Interviewer: What is the target, and where does the binder sit?

Designer: The target is a Bacillus phosphocarrier protein of the HPr family. An antibody Fv sits against its N-terminal strand, neighbouring strands and an acidic stretch of helix. All the structures and effects we discuss are computed predictions, with no experiment behind them.

Interviewer: The target sequence is: MIEKQYTIIASTGFARAATLLVRAACKFHSHVFLLHQKKCVNLKNPPKSLIDVMSLGITPGTHIQIRAEGIDEEQALQTIENQVGRSGFIDSS

The starting Fv, numbered sequentially along each chain, is: VH: QVQLVQSGAEVKKPGSSVKVSCKASGYSFTYSRISWVRQAPGQGLEYLGIIDPYVGTINYNEKFKGRVTITADKSTSTAYMELSSLRSEDTAVYYCARTEVITLNRKNNYEVWGQGTMVTVSS VL: DVVMTQSPLSLPVTLGQPASISCRSSQSLLGSLGRNRLYWFQQRPGQSPRRLIYEASNRDSGVPDRFSGSGSGTDFTLKISRVEAEDVGVYYCMQSFQLQYTFGQGTKLEIK

The two are predicted to dock like this:
């Protein structure tokens, strides 16, 4: 299991970022979770995953963590970071 | 101080079950994973399984999947391992260990082991 | 399952001399992010195991710098530059590349 923490930088486009997260997570064999303020969302259970991400109430300047566990966990995390980072939603540094 | 304190030694008969507890202190139990490892007398280490209390995942060694049950109680910061249908070959010291998530851009992945629990299975 | 093979299984060493322990895996432990999922543990007599090295080459906090790990993919080495009396025990490699974590057989280090 691997994890990376990200800072949220944009308040707009969150529904698009949430869609990208869920869609990207579903391409991999690994379990993928989004963590925020002691809450956990399974990203591989659409359409519920999208509803749950939107319900977290994530705001700019807060942190999320993405956890991936499985045979392709590193590839899953890297792909998610690249796709969501391109949207300008997270600061991946 | 970060600690894992395990329940005391047990003597069991073949066909029975044993449940070993592992109480965590000095850190946030929910954020860390707990693994279980055993060591038969004079033998090497053998992995039993792992629980992540935060995301709710559990992974078992396939060798023990039908006989091992791993659980966690967040309210008491305690993990449990239960081994059923005991055989003489299950005589071992059973360890719990705090196994950190590999964190790519955050500080420090440290590991802590419990003191071990001797389980003796004899006729 | 990933098979982990250690060599030697018994390692008598003179105090102050170097020691080297080999670990081979039946498949590559190198992930796509360039991280080797290989770990080294020390178990002193009568004690619980203690992690020495994570991700093939990184020492844990409080581990003496005479311990070093190297290797990548399928072949890994733990080295002790100068063996001390406190280094007596059994050393294990472990892989976490697959969820079915597996250990090597162990290498018993003894002082001659």

What happens with heavy T57Y + light L99Q?

Designer: Heavy T57 lies against target F33, and light L99 against target E69. The pair is predicted to be neutral, so the starting design remains our template, the best so far. The tyrosine reaches target M1, H31 and E69, while the glutamine only grazes M1 and E69. Hydrogen bonds from heavy N59 to target E69 and from the light L33 backbone to target E74 disappear, perhaps cancelling any gain.

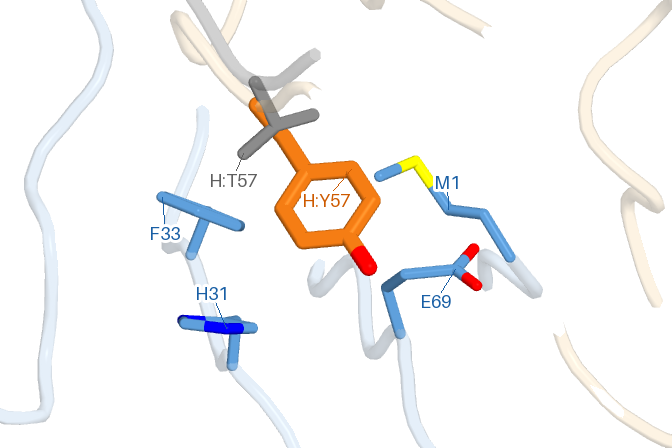
Heavy T57Y, with the old side chain gray, the new one orange, and target M1, H31, F33 and E69 blue. Dashes in these pictures mark polar contacts in a single prediction; the text follows the consensus of the predictions, so the two can differ.

Interviewer: What about heavy Y31K, in CDR-H1?

Designer: The tyrosine hydrogen-bonds to target R67 through its backbone. With lysine, the modelled interaction is about as strong. Only a faint contact with R67 remains here, but heavy Y54 now meets that arginine, which may compensate.

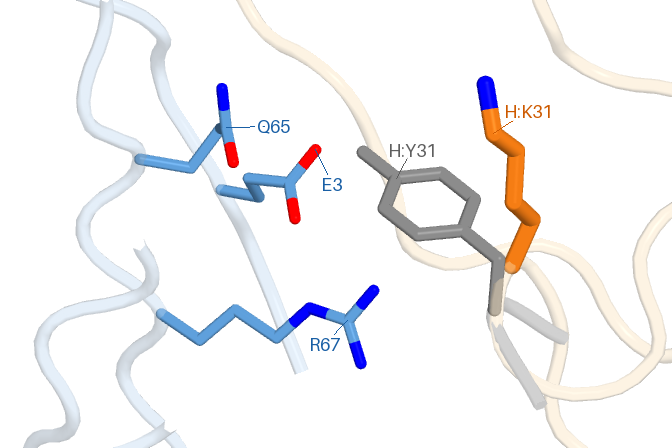
Heavy Y31K beside target E3, Q65 and R67.

Interviewer: And heavy L104G, in CDR-H3?

Designer: This leucine pairs its backbone with that of target E3 and rests its side chain on K4 and L77. Glycine is predicted to be severely deleterious. The variant has no reliable placement on the target, probably because glycine removes the nonpolar contact and loosens the paired backbone.

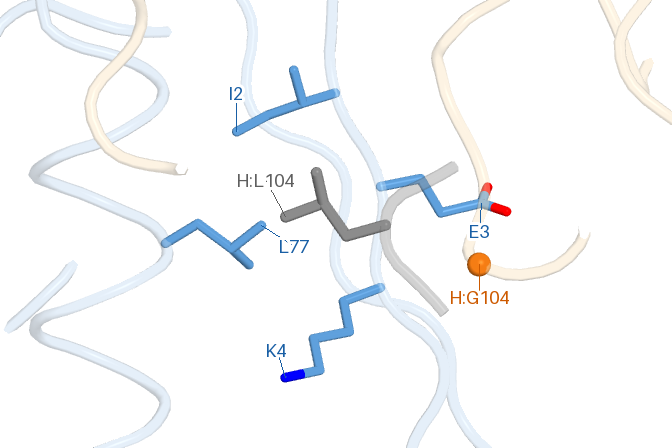
Heavy L104G overlaid on the template's pose, with target I2, E3, K4 and L77.

Interviewer: How does heavy Y54M fare?

Designer: The ring, in CDR-H2, lies across target L35, K38, K39 and C40. The mutation is predicted to be neutral. Methionine keeps L35 and K38 and adds R67, so a flexible hydrophobic chain seems able to substitute.

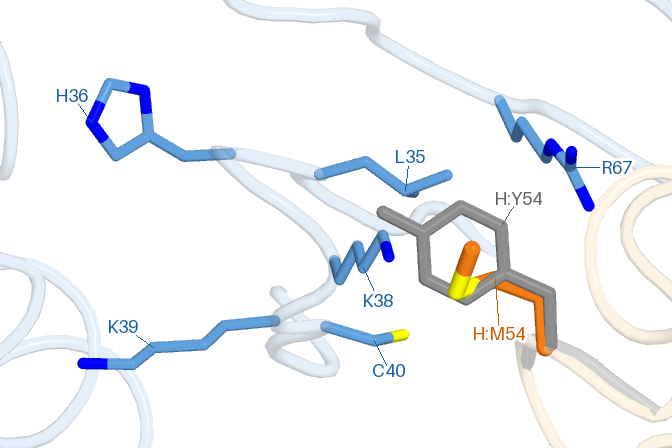
Heavy Y54M among target L35, K38, K39, C40 and R67.

Interviewer: What about its neighbour, with heavy V55M?

Designer: Valine sits against target F33 and C40, and the modelled interaction gets weaker with methionine. The longer chain keeps both and adds L35 and R67, but the light L33 backbone loses its bond to target E74. Extra bulk may shift the antibody enough to disturb the other side of the interface.

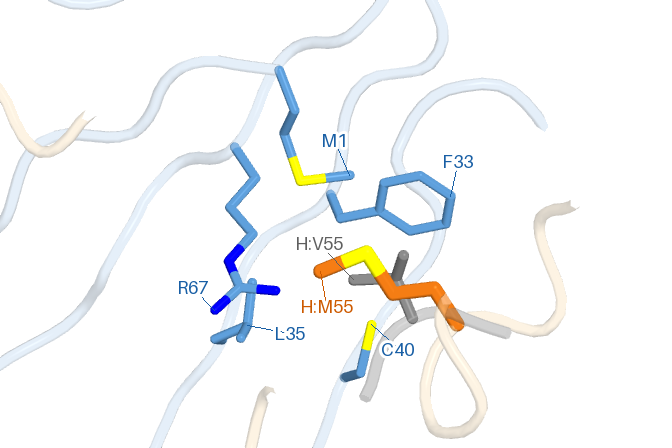
Heavy V55M with target F33, L35, C40 and R67.

Interviewer: What does heavy Y54F + light S96D do?

Designer: The tyrosine covers target L35 and K38 through C40, while the serine has no lasting target contact. Together the mutations are predicted to be neutral. Phenylalanine covers the same patch, and the aspartate stays unengaged. Heavy T103 gains a hydrogen bond to target E3, and light R35 a salt bridge to target E74. Possibly offsetting these, heavy Y31 and I102 lose backbone bonds to target R67 and M1 respectively, and heavy V101 leaves target I2.

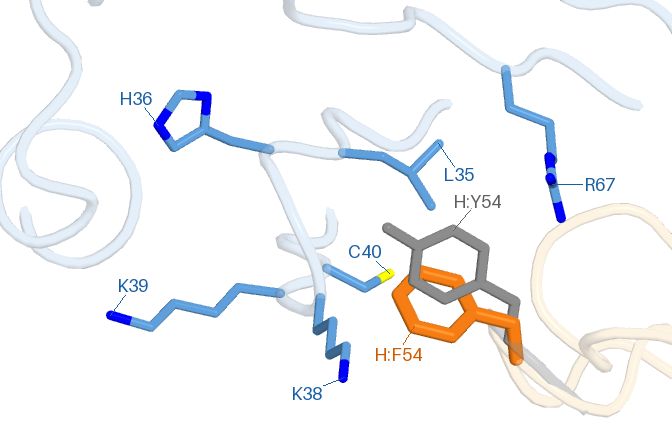
Heavy Y54F against target L35, K38, K39 and C40.

Interviewer: And heavy T57Y + light S32K?

Designer: The threonine touches target F33, and the serine's backbone bonds to target E74. This variant is predicted to be deleterious. Lysine preserves the backbone bond, the tyrosine moves to target H31 and E69, and heavy N59 loses its bond to E69. That loss also occurs in the neutral variant containing heavy T57Y, so it is an incomplete explanation, and neither mutation can be blamed alone.

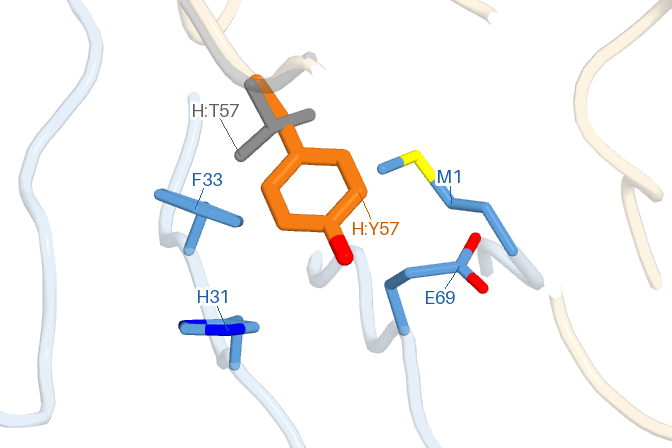
Heavy T57Y near target M1, H31, F33 and E69.

Interviewer: What comes of light R37Y?

Designer: This CDR-L1 arginine forms salt bridges with target E73 and E74 on the helix. The modelled interaction gets far weaker, and no dependable binding arrangement emerges. An uncharged ring presumably cannot replace a positive charge facing those carboxylates.

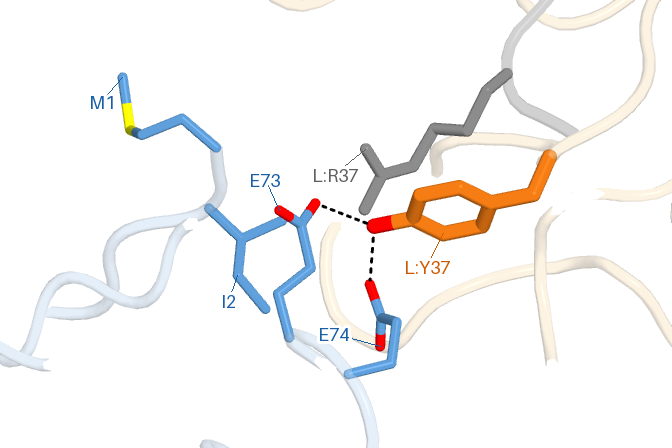
Light R37Y with target M1, I2, E73 and E74.

Interviewer: How about light L99S, in CDR-L3?

Designer: The leucine leans on target E69. Serine is predicted to be beneficial, and this variant becomes the template. The new residue makes no persistent target contact, so the gain may come from removing a greasy group beside a carboxylate that prefers water or polar partners.

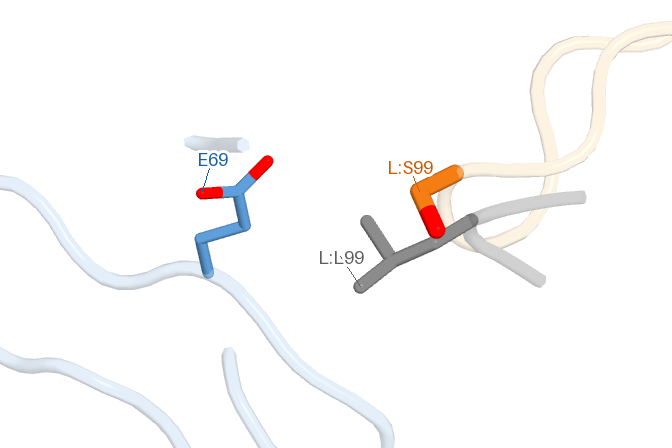
Light L99S beside target E69.

Interviewer: What happens with heavy S32A + heavy T103N?

Designer: Heavy S32 has no regular target partner, and heavy T103 touches target E3. The modelled interaction gets stronger, so both mutations join the template. Alanine stays out of contact, while asparagine adds a hydrogen bond to E3. Heavy R106 loses its salt bridge to target E3 and its contact with Q5, and light S32 trades a hydrogen bond to target E74 for contact with Q75. The asparagine's bond is a plausible contributor, but the two mutations' effects cannot be separated.

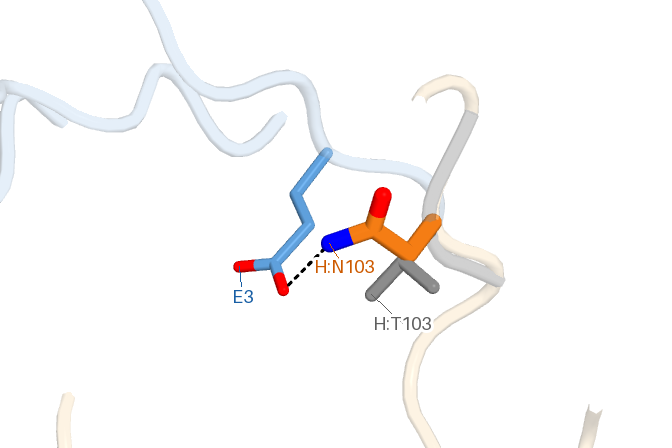
Heavy T103N beside target E3.

Interviewer: And heavy N103R at that same position?

Designer: The asparagine touches and hydrogen-bonds to target E3. Replacing it is predicted to be beneficial, and arginine is carried forward. It forms a salt bridge with E3, which probably outweighs its closeness to the positive target R67. Heavy R106 also returns to target Q5 with a hydrogen bond, although heavy V101 leaves target E3 and light S32 leaves target Q75.

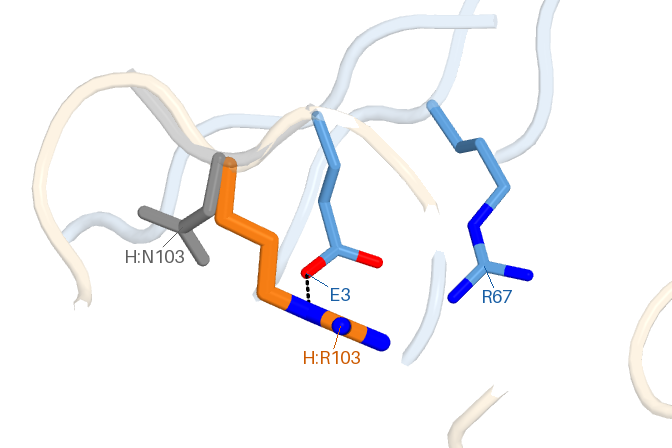
Heavy N103R with target E3 and R67.

Interviewer: What about heavy L104R + heavy R106S?

Designer: The leucine bonds to the target E3 backbone and contacts K4 and L77, while the arginine bonds to target Q5. The modelled interaction becomes much weaker. Heavy R104 only skims E3 and K4, heavy S106 has no stable partner, and heavy D52 and Y54 lose some target contacts. A positive charge beside target K4 may be unwelcome, though losing Q5 could matter too.

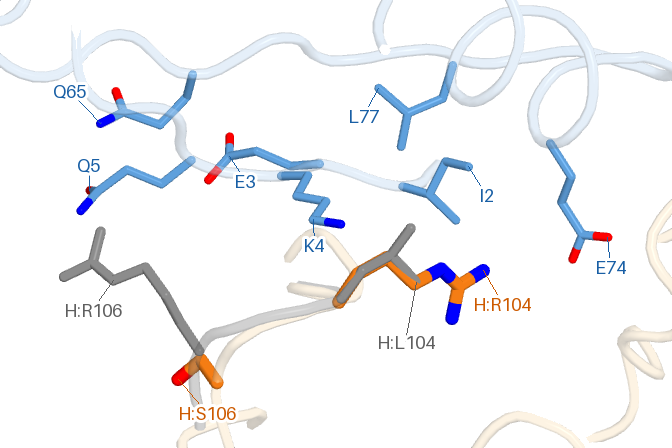
Heavy L104R + heavy R106S with target E3, K4, Q5 and L77.

Interviewer: How does heavy Y54W turn out?

Designer: In this template, the tyrosine covers target L35 and K38 through C40 and also hydrogen-bonds to the backbones of K38 and K39. Tryptophan is predicted to be deleterious. It loses those bonds and the K39 contact, while light S32 gains a bond to target E74 and light L33 loses one. The larger rigid ring may fit this patch poorly.

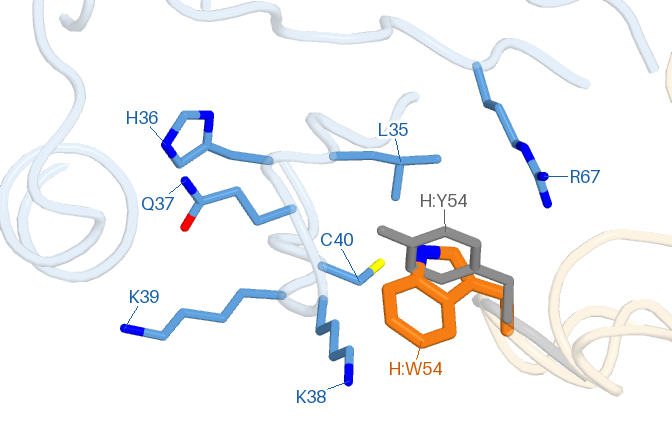
Heavy Y54W among target L35, K38, K39 and C40.

Interviewer: And heavy V55W?

Designer: The valine nestles against target F33 and C40. With tryptophan the modelled interaction gets far weaker, and the antibody cannot be placed with confidence. Taken with the methionine result, this suggests a space suited to a small side chain.

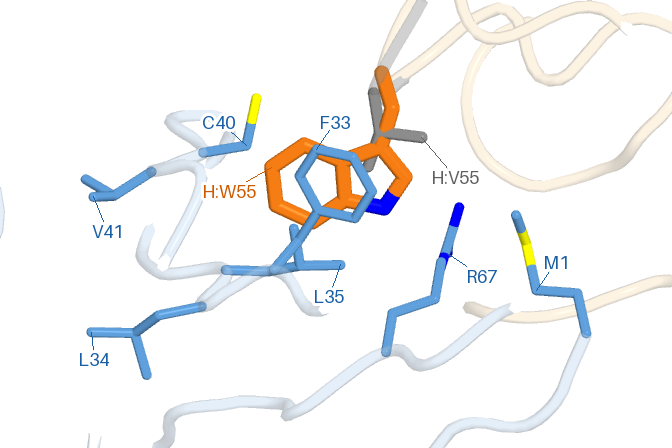
Heavy V55W overlaid on the template's pose, with target F33, L35, C40 and R67.

Interviewer: What does heavy R33N do?

Designer: This CDR-H1 arginine contacts target M1, and in the starting design it also forms a salt bridge with E69. The mutation is predicted to be highly deleterious, leaving no well-defined complex. Reach and positive charge may both matter, since the M1 contact alone hardly explains so large an effect.

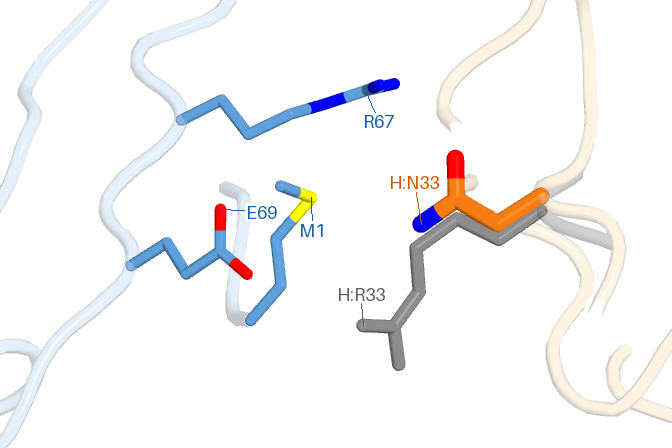
Heavy R33N overlaid on the template's pose, with target M1, R67 and E69.

Interviewer: What about heavy Y54M on the present template?

Designer: Here the tyrosine has both its ring contacts and its bonds to the target K38 and K39 backbones. The change is again predicted to be neutral, and tyrosine stays. Methionine touches target L35, K38, K39 and R67 without those bonds, suggesting that covering the surface matters more than the hydroxyl.

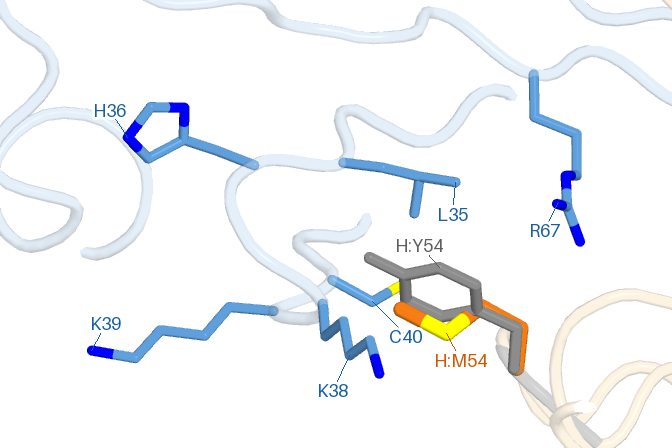
Heavy Y54M with target L35, K38, K39, C40 and R67.

Interviewer: And heavy Y54D?

Designer: The ring spans target L35, C40 and the lysines K38 and K39. Aspartate makes the modelled interaction much weaker, with no convincing position for the antibody. Despite the nearby positive charges, a short carboxylate probably cannot cover the nonpolar surface and is costly to remove from water.

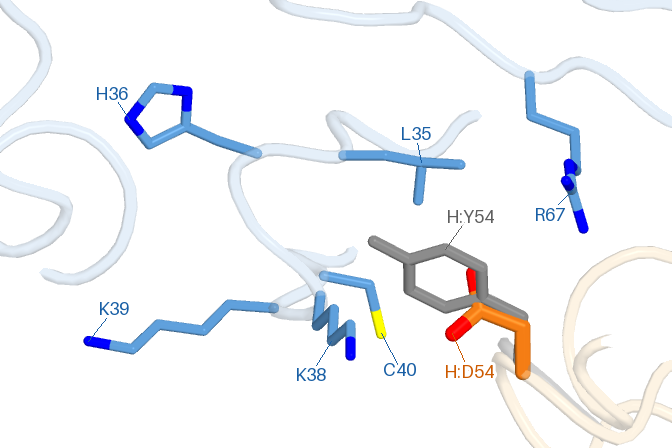
Heavy Y54D overlaid on the template's pose, with target L35, K38, K39 and C40.

Interviewer: What happens with heavy R106Y?

Designer: The arginine lies against target Q5 and hydrogen-bonds to it. Tyrosine is predicted to be strongly deleterious. It still touches Q5 but bonds to target E3 instead. That swap does not readily explain the size of the drop, though losing positive charge near E3 may contribute.

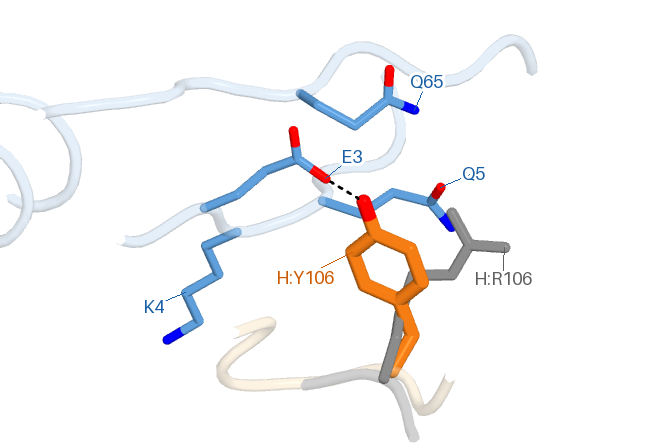
Heavy R106Y near target E3, K4, Q5 and Q65.

Interviewer: Which design comes out best overall?

Designer: The one carrying heavy S32A + heavy T103R + light L99S. Its modelled interaction is far stronger than the starting design's, and its interface is predicted with confidence.

Its sequence is: VH: QVQLVQSGAEVKKPGSSVKVSCKASGYSFTYARISWVRQAPGQGLEYLGIIDPYVGTINYNEKFKGRVTITADKSTSTAYMELSSLRSEDTAVYYCARTEVIRLNRKNNYEVWGQGTMVTVSS VL: DVVMTQSPLSLPVTLGQPASISCRSSQSLLGSLGRNRLYWFQQRPGQSPRRLIYEASNRDSGVPDRFSGSGSGTDFTLKISRVEAEDVGVYYCMQSFQSQYTFGQGTKLEIK

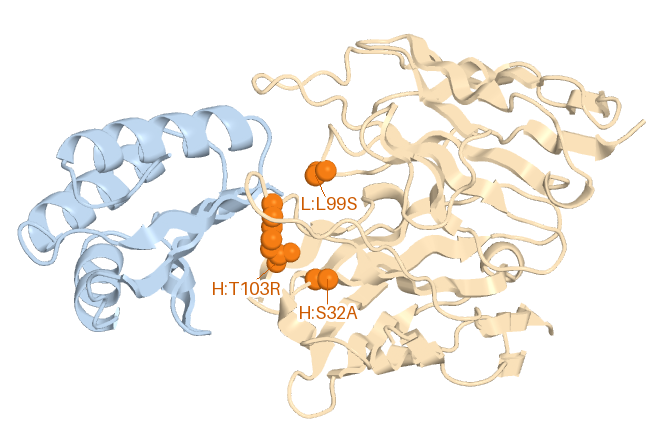
The final complex, with the target pale blue, the binder pale orange and side chains that differ from the start as orange spheres.

Interviewer: So what does this target want from a binder?

Designer: The predictions favor a CDR-H3 that pairs its backbone with the target's N-terminal strand through heavy I102 and L104, with that leucine reaching target K4 and L77. They also favor arginines at particular places: heavy 103 facing target E3, heavy 106 at target Q5, heavy 33 over target M1, and light 37 against target E73 and E74.

In CDR-H2, they prefer a compact valine at heavy 55 and a moderately large, mostly nonpolar residue such as tyrosine or methionine at heavy 54. Near target E69, a small polar serine at light 99 does better than leucine. They argue against extra bulk at heavy 55, tryptophan or aspartate at heavy 54, giving up the leucine at heavy 104, and replacing those arginines with uncharged residues.